# Substitutions in a minibinder against a Methanoculleus protein adenylyltransferase

The target is a protein adenylyltransferase from Methanoculleus.

Target sequence: MAARTQCEEKSIFVTRLEAVLPLLRERFGVTKIGIFGSTARGDDWPESDVDVLVELSPDHLTFRNFMALADFLEELYGRKVDLLTVGGLDPLIQQDVEGEVVWCEA

Starting minibinder sequence: QKLSKKYIDIIRDLLDQLIEEIVKGNATADEIRDLAERFAQRIKSEFGGDEIPEEIARFLKEDIAEYVKERGDINPQGLFSFLRRRLKKILRRQ

Predicted starting complex, target first:
């Protein structure tokens, strides 16, 4: 089953990520990033956490960089961000998350 | 007990080193617990004595090892979000 993009229009959360994608690549080593969870489905609450899935280049795969990226994203969105890496997904939820994620386009 | 930005940065650096050592091949929960104990002592030394908050000490000595035990293997990337969530909870209580 292909991931559904309901009403064609990108989430504001995805659009804001795409606007800063060059910075994310250069500063944090982001190779792939996307939104999942309630914000991807468009049924989020104003105070809902933003669920973000990311791949980092090997040279940037450090806890310090992960924390810095999460902090940047929380400032970008003005909300709590739950940041996960693809390689860090719990196998029990991996299929659900990957089937739901809306990836930013390079 | 208030933690300044300087101490938060020191904790982040030491956790980064801890994770790097876990990745290098210290795979068992017991080895991770021993490594985390050594890092707790280094944090205590960096703070100049006996002011390390009990929650930070427990986090380093217990929570990391329990997380690894519950998952059944070491996945350093899985540790990132676990460590971040736990550390943010601890620091917010300050």
């Amino acid at each position: 089953m292909a991931a559904r993009t309901q009403c064609e229009e990108k989430s504001i959360f995805v659009t804001r990520l795409e606007a800063v994608l060059p910075l994310l690549r250069e500063r944090f080593g982001v190779t792939k990033i996307g939104i999942f969870g309630s914000t991807a489905r468009g049924d989020d609450w104003p105070e809902s956490d933003v669920d973000v899935l990311v791949e980092l280049s090997p040279d940037h795969l450090t806890f310090r960089n992960f924390m810095a990226l999460a902090d940047f994203l929380e400032e970008l969105y003005g909300r709590k961000v739950d940041l996960l890496t693809v390689g860090g997904l719990d196998p029990l939820i991996q299929q659900d998350v990957e089937g739901e994620v809306v990836w930013c386009e390079a | 007990q208030k933690l300044s930005k300087k101490y938060i940065d020191i904790i982040r650096d030491l956790l980064d080193q801890l994770i790097e050592e876990i990745v290098k091949g210290n795979a068992t929960a017991d080895e991770i617990r021993d490594l985390a104990e050594r890092f707790a002592q280094r944090i205590k030394s960096e703070f100049g004595g006996d002011e390390i908050p009990e929650e930070i000490a427990r986090f380093l000595k217990e929570d990391i090892a329990e997380y690894v035990k519950e998952r059944g293997d070491i996945n350093p990337q899985g540790l990132f979000s676990f460590l971040r969530r736990r550390l943010k909870k601890i620091l917010r209580r300050q």

Every structure and every effect on binding described here is computed, not measured.

## Trial 1: L15I

Binder L15, in helix 1, rests against target F63. Replacing it with isoleucine is predicted to be tolerated, without gain, and the starting sequence remains the working design. I15 meets the same ring, which suggests that this nonpolar contact is indifferent to where the side chain branches.

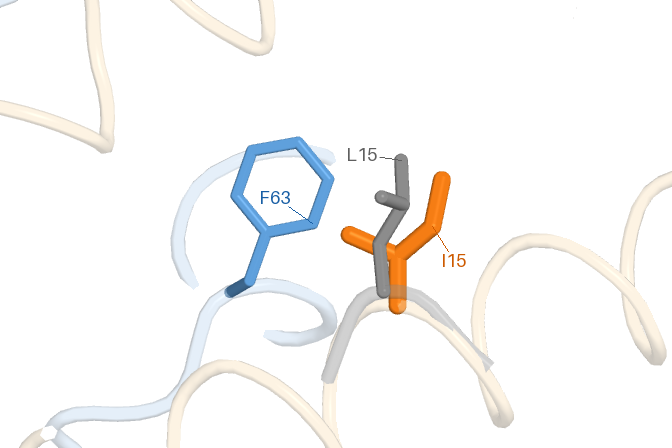
L15I beside target F63, with the old side chain in gray, the new one in orange and the target in blue. In every panel, a dashed line is a polar contact in that particular model; a bond that most other predictions lack is treated as absent in the text.

## Trial 2: A36G

Binder A36 lies in helix 2 and has no lasting contact with the target. With glycine in its place the modelled interface improves, and A36G enters the working design. G36 makes no steady contact either, although binder Q77 gains a backbone hydrogen bond to target T85. The effect is presumably indirect, since local contacts do not explain it.

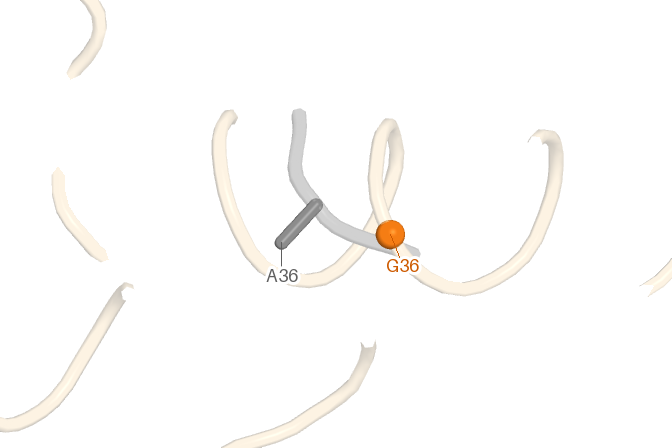
A36G, with no target residue near enough to be drawn.

## Trial 3: Q77N/L87D/K88R

All three substitutions fall in helix 4. Binder Q77 lies against target L61, T85 and G87, hydrogen bonding to T85 and the G87 backbone. Binder L87 touches target F63, and binder K88 forms a salt bridge with target E74.

The variant scores far below the working design. N77 keeps its neighbors and the backbone bond to T85 but loses the other hydrogen bonds. D87 meets target M67 instead of F63, and R88 only grazes the target. A shorter amide and a charge placed among nonpolar groups are both plausible costs, but their shares cannot be separated.

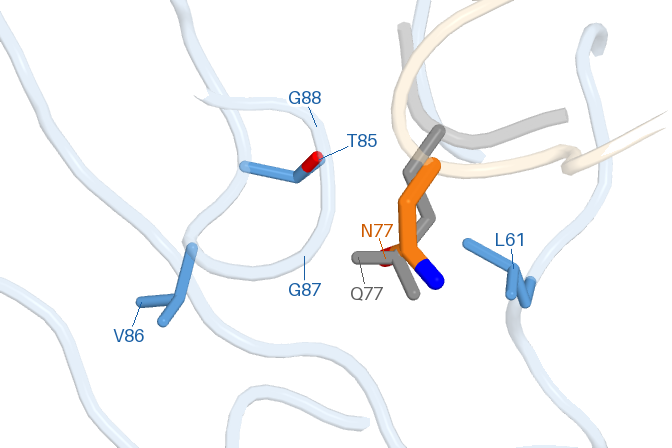
Q77N with target L61, T85, V86, G87 and G88.

## Trial 4: F80V/S81Y/L87W

In helix 4, binder F80 fills a patch formed by target L61, T62, F63 and F66. Binder S81 hydrogen bonds to the backbone of target L83, and binder L87 touches F63.

The modelled interface deteriorates sharply. V80 reaches only L61 and F66, Y81 trades the hydrogen bond for packing against target L83 and L84, and W87 stays on F63. The salt bridges from binder R12 to target D71 and from binder R85 to target D82 disappear. Valine may underfill the patch while the two large rings disturb the fit around it.

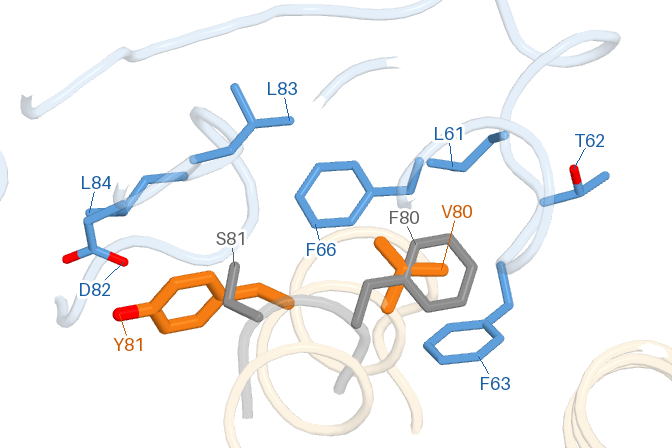
F80V/S81Y with target L61, T62, F63, F66, D82, L83 and L84.

## Trial 5: P76K/S81D/K88R

Binder P76, at the start of helix 4, has no steady partner. Further along, S81 bonds to the backbone of target L83, and K88 pairs with target E74.

This combination is computed to be favorable, and all three substitutions are carried forward. K76 lies along target L61 and hydrogen bonds to its backbone. D81 sits against target L84 and T85, bonding to both the side chain and backbone of T85. R88 pairs with target D49 and bonds to the backbone of target V81, while binder R71 gains a bond to the backbone of target G88. Backbone groups move less than side chains and may offer firm anchors here, though no single substitution can be credited.

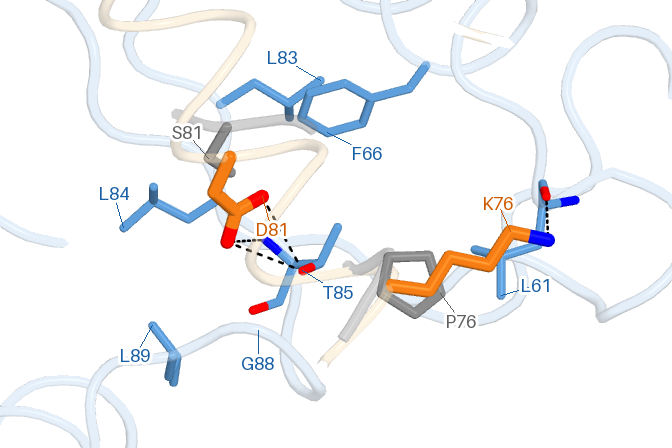
S81D and P76K with target L61, F66, L83, L84, T85, G88 and L89.

## Trial 6: R85K

Binder R85, in helix 4, forms a salt bridge with target D82. The lysine variant scores about level with the working design and is not adopted. K85 holds no steady contact, so the bridge seems to contribute little, as is common for ion pairs that compete with water.

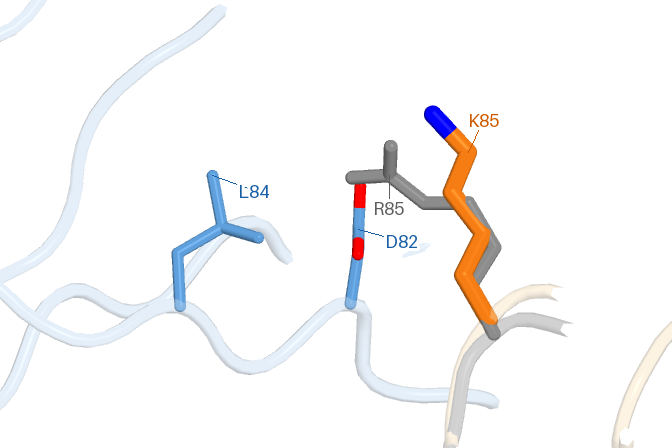
R85K with target D82 and L84.

## Trial 7: L15M/A57V/Q77H

Binder L15 touches target F63, while A57, in helix 3, has no regular target contact. Binder Q77 lies against target L61, T85 and G87 and bonds to the G87 backbone.

Together the substitutions are predicted to be severely damaging. M15 still meets F63, and V57 gains no partner. H77 retains the packing, but neither it nor binder N75 now bonds to G87. Position 77 is the likeliest source of trouble, since a rigid ring cannot place a hydrogen bond donor as freely as glutamine can.

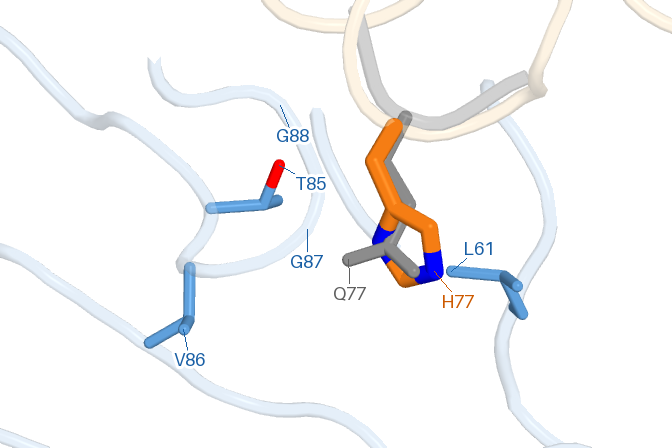
Q77H with target L61, T85, V86, G87 and G88.

## Trial 8: L83R/R84A/R85Q

Three consecutive residues of helix 4 change. Binder L83 touches target F63, and R85 pairs with target D82. Between them, R84 stretches across target F66, M67 and A70, pairs with target E74 and bonds to the backbone of target V81.

The result is computed to be strongly unfavorable. The binder can no longer be placed reliably, so new contacts cannot be read. A charged arginine pressed against F63 is one possible cause, but the trial does not isolate it.

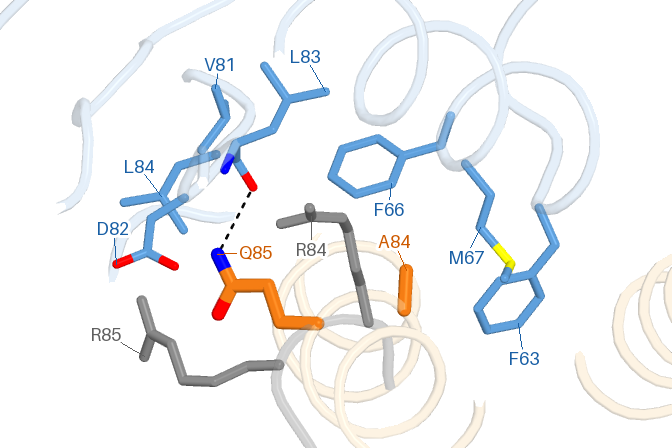
R84A/R85Q with target F63, F66, M67 and V81 through L84.

## Trial 9: Q77P/F80A/R92Y

Binder Q77 bonds to the backbone of target G87, and F80 fills the patch around target F63 and F66. Binder R92, late in helix 4, lies against the like-charged target K80.

The variant scores far below the working design. The binder shifts, with P77 touching only G87 and A80 holding no steady contact. Y92 meets target M67 and hydrogen bonds to target D71, which loses its bridge to binder R12. Any relief of charge repulsion is probably outweighed by the loss of both the amide at 77 and the nonpolar bulk at 80.

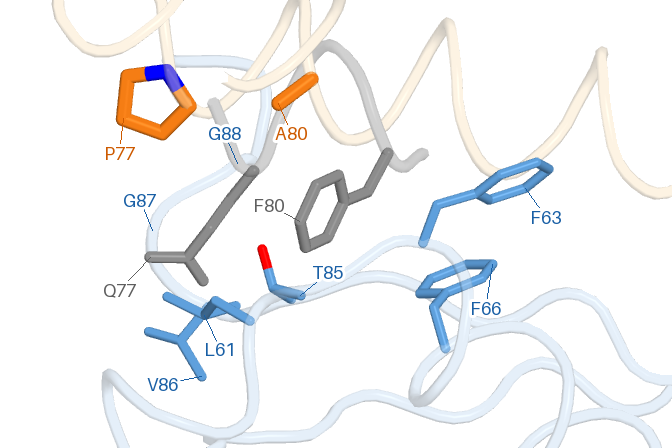
Q77P/F80A with target L61, F63, F66 and T85 through G88.

## Trial 10: D16K/R71D/R84H

Binder D16, in helix 1, touches target F63 and hydrogen bonds to its backbone. Binder R71, in helix 3, bonds to the backbone of target G88, and binder R84 contacts target F66, M67, A70, E74 and V81.

The modelled interface deteriorates greatly, and the binder's position becomes too uncertain to assign contacts. Target F63 begins a helix, where exposed backbone NH groups suit a carboxylate. Lysine cannot accept their hydrogen bonds, which may account for part of the loss.

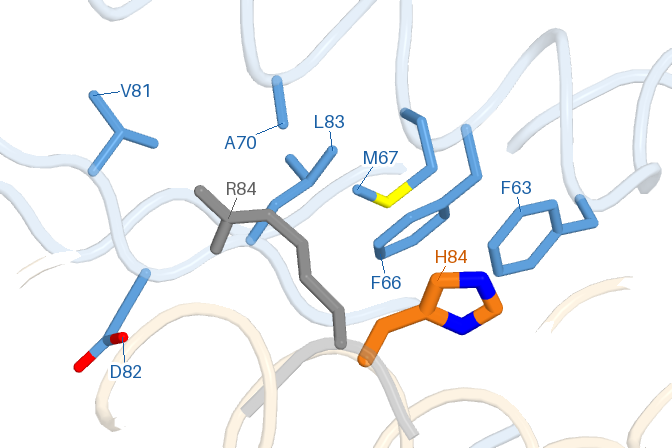
R84H with target F63, F66, M67, A70, V81, D82 and L83.

## Trial 11: K76Y/F80A/R85K

Binder K76 bonds to the backbone of target L61, F80 covers the adjoining nonpolar patch, and R85 pairs with target D82.

This set is predicted to be highly damaging. Y76 lies on target L61 and T62 and bonds to the F63 backbone, and K85 keeps the salt bridge. A80 only brushes target F63 and F66, and binder R84 switches from target E74 to D82. Since R85K alone is neutral and Y76 remains engaged, the vacated patch is the likeliest explanation.

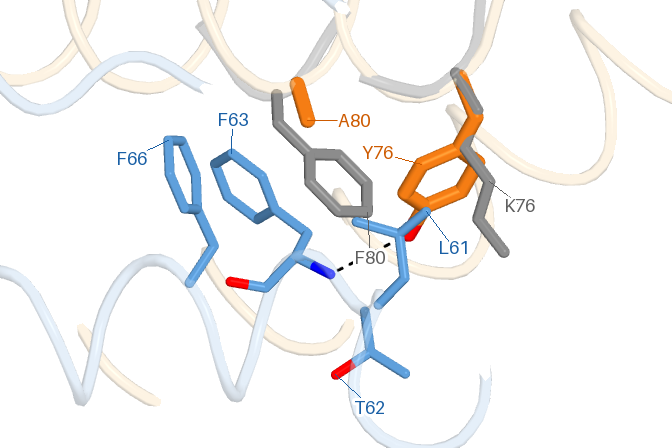
F80A and K76Y with target L61, T62, F63 and F66.

## Trial 12: D16Q/N75S/F80I

Binder D16 bonds to the backbone of target F63, and N75, in the loop before helix 4, to that of target G87. Binder F80 contacts target L61, T62, F63 and F66.

The variant scores below the working design. Q16 bonds to the backbones of target F63 and R64, and I80 keeps all the partners of phenylalanine. S75, however, scarcely reaches G87, and binder R71 loses its bond to target G88. The cost may come from this loosened edge or from removing the charge at 16.

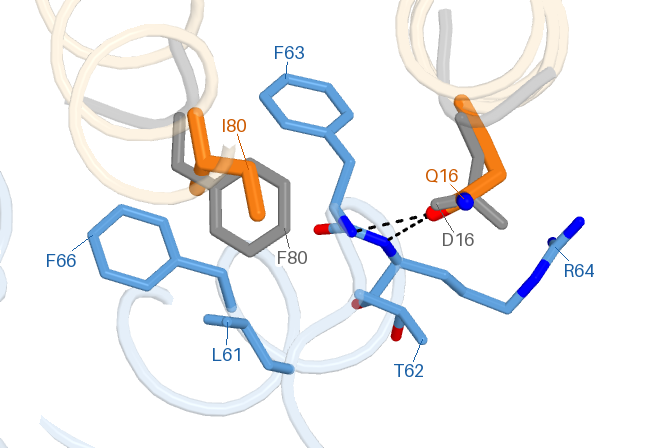
F80I and D16Q with target L61, T62, F63, R64 and F66.

## Trial 13: D13Q/D81H/L83Y

Binder D13, in helix 1, forms a salt bridge with target R64. Binder D81 hydrogen bonds to target T85, and binder L83 touches target F63.

The change is computed to be very unfavorable. Q13 nearly parts from R64, and binder R71 loses its bond to target G88. Yet H81 keeps the T85 bonds and adds contacts with target F66 and G88, while Y83 stays on F63. The contacts do not readily explain so large a loss, although the two rings may crowd the interface.

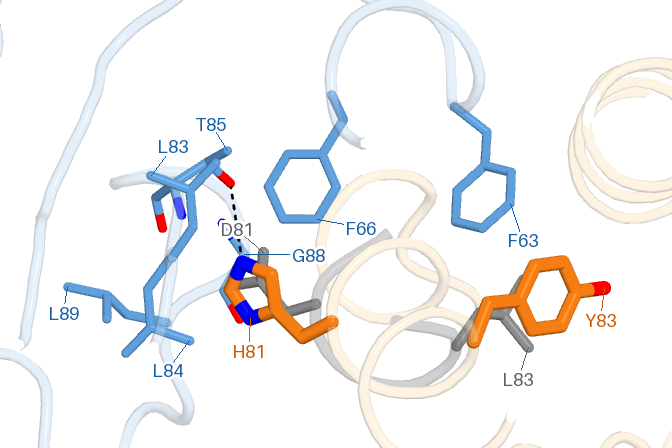
D81H/L83Y with target F63, F66, L83, L84, T85, G88 and L89.

## Trial 14: D13E/Q77H/R85K

Binder D13 and R85 pair with target R64 and D82, respectively, and binder Q77 bonds to the backbone of target G87.

The modelled interface deteriorates steeply. E13 and K85 make only glancing contacts. H77 has a backbone bond to target T85 but no bond to G87, and binder N75 and R71 lose their bonds to target G87 and G88. As in trial 7, histidine seems to unsettle this polar cluster.

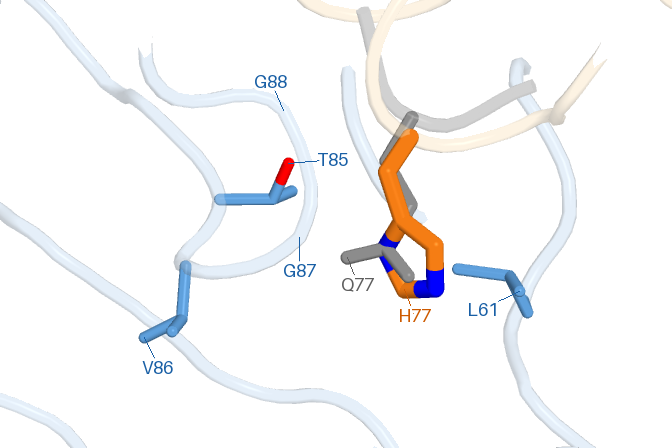
Q77H among target L61 and T85 through G88.

## Trial 15: Q77H

Binder Q77, with its bond to the backbone of target G87, is now replaced alone. Histidine is predicted to be damaging, though less so than the combinations in trials 7 and 14. It keeps the packing and makes a backbone bond to target T85, but the G87 bond is lost, as is the one from binder R71 to target G88. This isolates a preference for glutamine, probably owing to the reach and orientation of its amide.

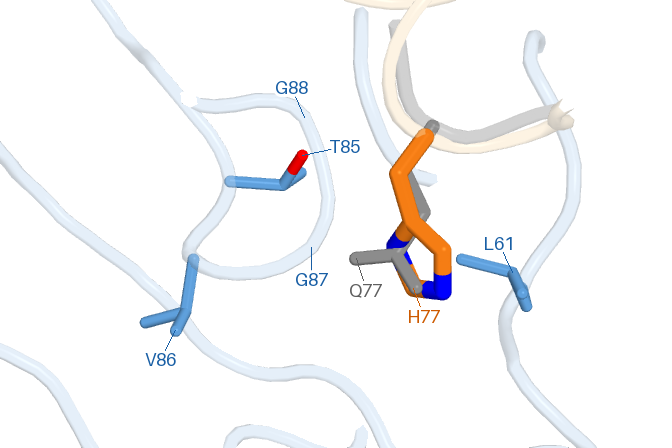
Q77H beside target L61, T85, V86, G87 and G88.

## Trial 16: D13E/I64L/R85K

Binder D13 pairs with target R64 and binder R85 with target D82, while binder I64, in helix 3, has no steady target contact.

The substitutions are predicted to be tolerated, and the working design stays unchanged. E13 preserves its bridge, and neither L64 nor K85 engages the target. D13E and R85K thus appear harmless here, so their apparent cost in trial 14 may depend on the accompanying histidine.

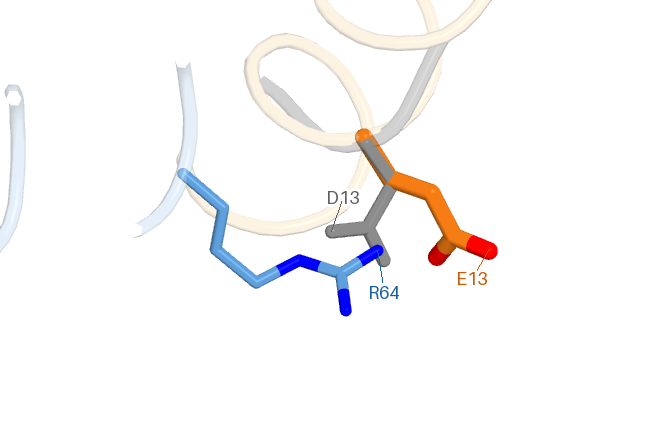
D13E with target R64.

## Trial 17: D13A/R84E/R85P

Binder D13, R84 and R85 form salt bridges with target R64, E74 and D82, respectively. R84 also lies across target F66, M67 and A70 and bonds to the V81 backbone.

The variant scores about the same as the working design and is not kept. The binder shifts, leaving A13 without a partner, E84 against target F63 and F66, and P85 against target G88. Binder R12 exchanges its bridge to target D71 for contact with F63, and binder R71 and N75 lose their hydrogen bonds. The salt bridges seem dispensable, at least when new packing in another orientation can compensate.

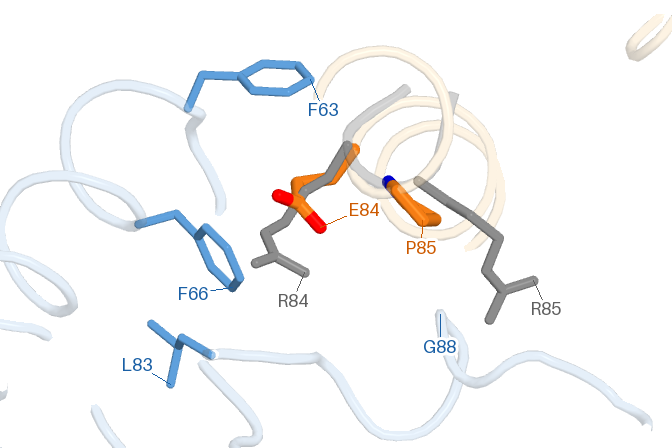
R84E/R85P, with the old binder laid onto the new pose, near target F63, F66, L83 and G88.

## Trial 18: L15M/F80I/R84G

Binder L15 touches target F63, and F80 covers target L61, T62, F63 and F66. Binder R84 runs over target F66, M67 and A70, with polar bonds to E74 and V81.

The combination is predicted to be advantageous and becomes the working design. M15 and I80 keep their predecessors' partners, while G84 only skims the surface. Binder R12 gains contact with target F63, D16 with target T62, and Q77 adds a hydrogen bond to target T85. Removing the long arginine may let the helices settle more snugly, but none of these substitutions is tested alone.

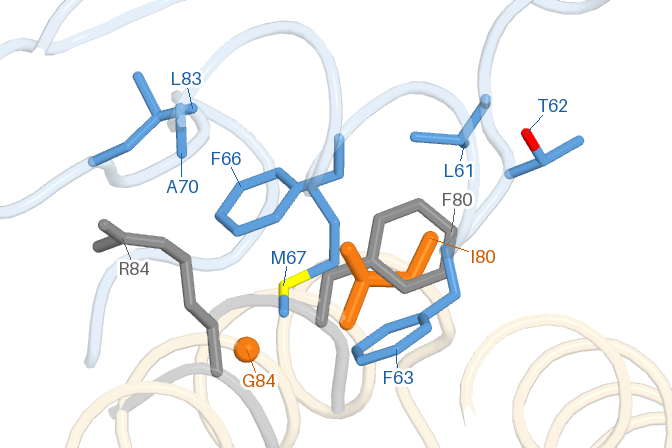
F80I/R84G with target L61, T62, F63, F66, M67, A70 and L83.

## The final design: L15M/A36G/P76K/F80I/S81D/R84G/K88R

The best design combines the substitutions of trials 2, 5 and 18. It scores far above the starting design, and its interface is predicted with confidence.

Final sequence: QKLSKKYIDIIRDLMDQLIEEIVKGNATADEIRDLGERFAQRIKSEFGGDEIPEEIARFLKEDIAEYVKERGDINKQGLIDFLGRRLRKILRRQ

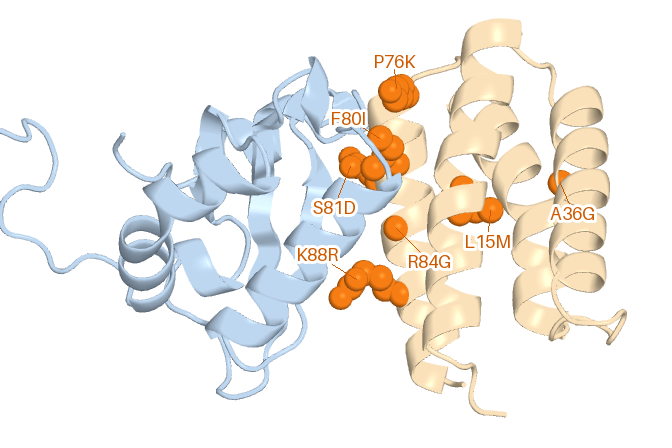
The final complex, with the target in pale blue, the binder in pale orange and the side chains that differ from the start as orange spheres.

## What the predictions favor

The predictions favor a nonpolar enclosure for target F63, supplied here by binder M15, I19, I80, L83 and L87. Position 15 accepts leucine, isoleucine or methionine. Position 80 appears to need enough bulk to span target L61, T62, F63 and F66, as phenylalanine and isoleucine do.

Around this center, the favored side chains hydrogen bond to the target's backbone: binder D16 to F63 and R64, K76 to L61, D81 to T85, N75 and Q77 to G87, and R71 to G88. Of these, only the glutamine at 77 is supported by a single substitution. The final model also pairs binder R12, R88 and R92 with the acidic patch of target D71 and E74, whereas the salt bridges from binder positions 13, 84 and 85 appear negotiable.

The predictions argue against histidine at binder position 77. On the weaker evidence of combined substitutions, they also disfavor asparagine or proline there, alanine or valine at 80, a positive charge at 16, and charged or bulky aromatic side chains at 83 and 87.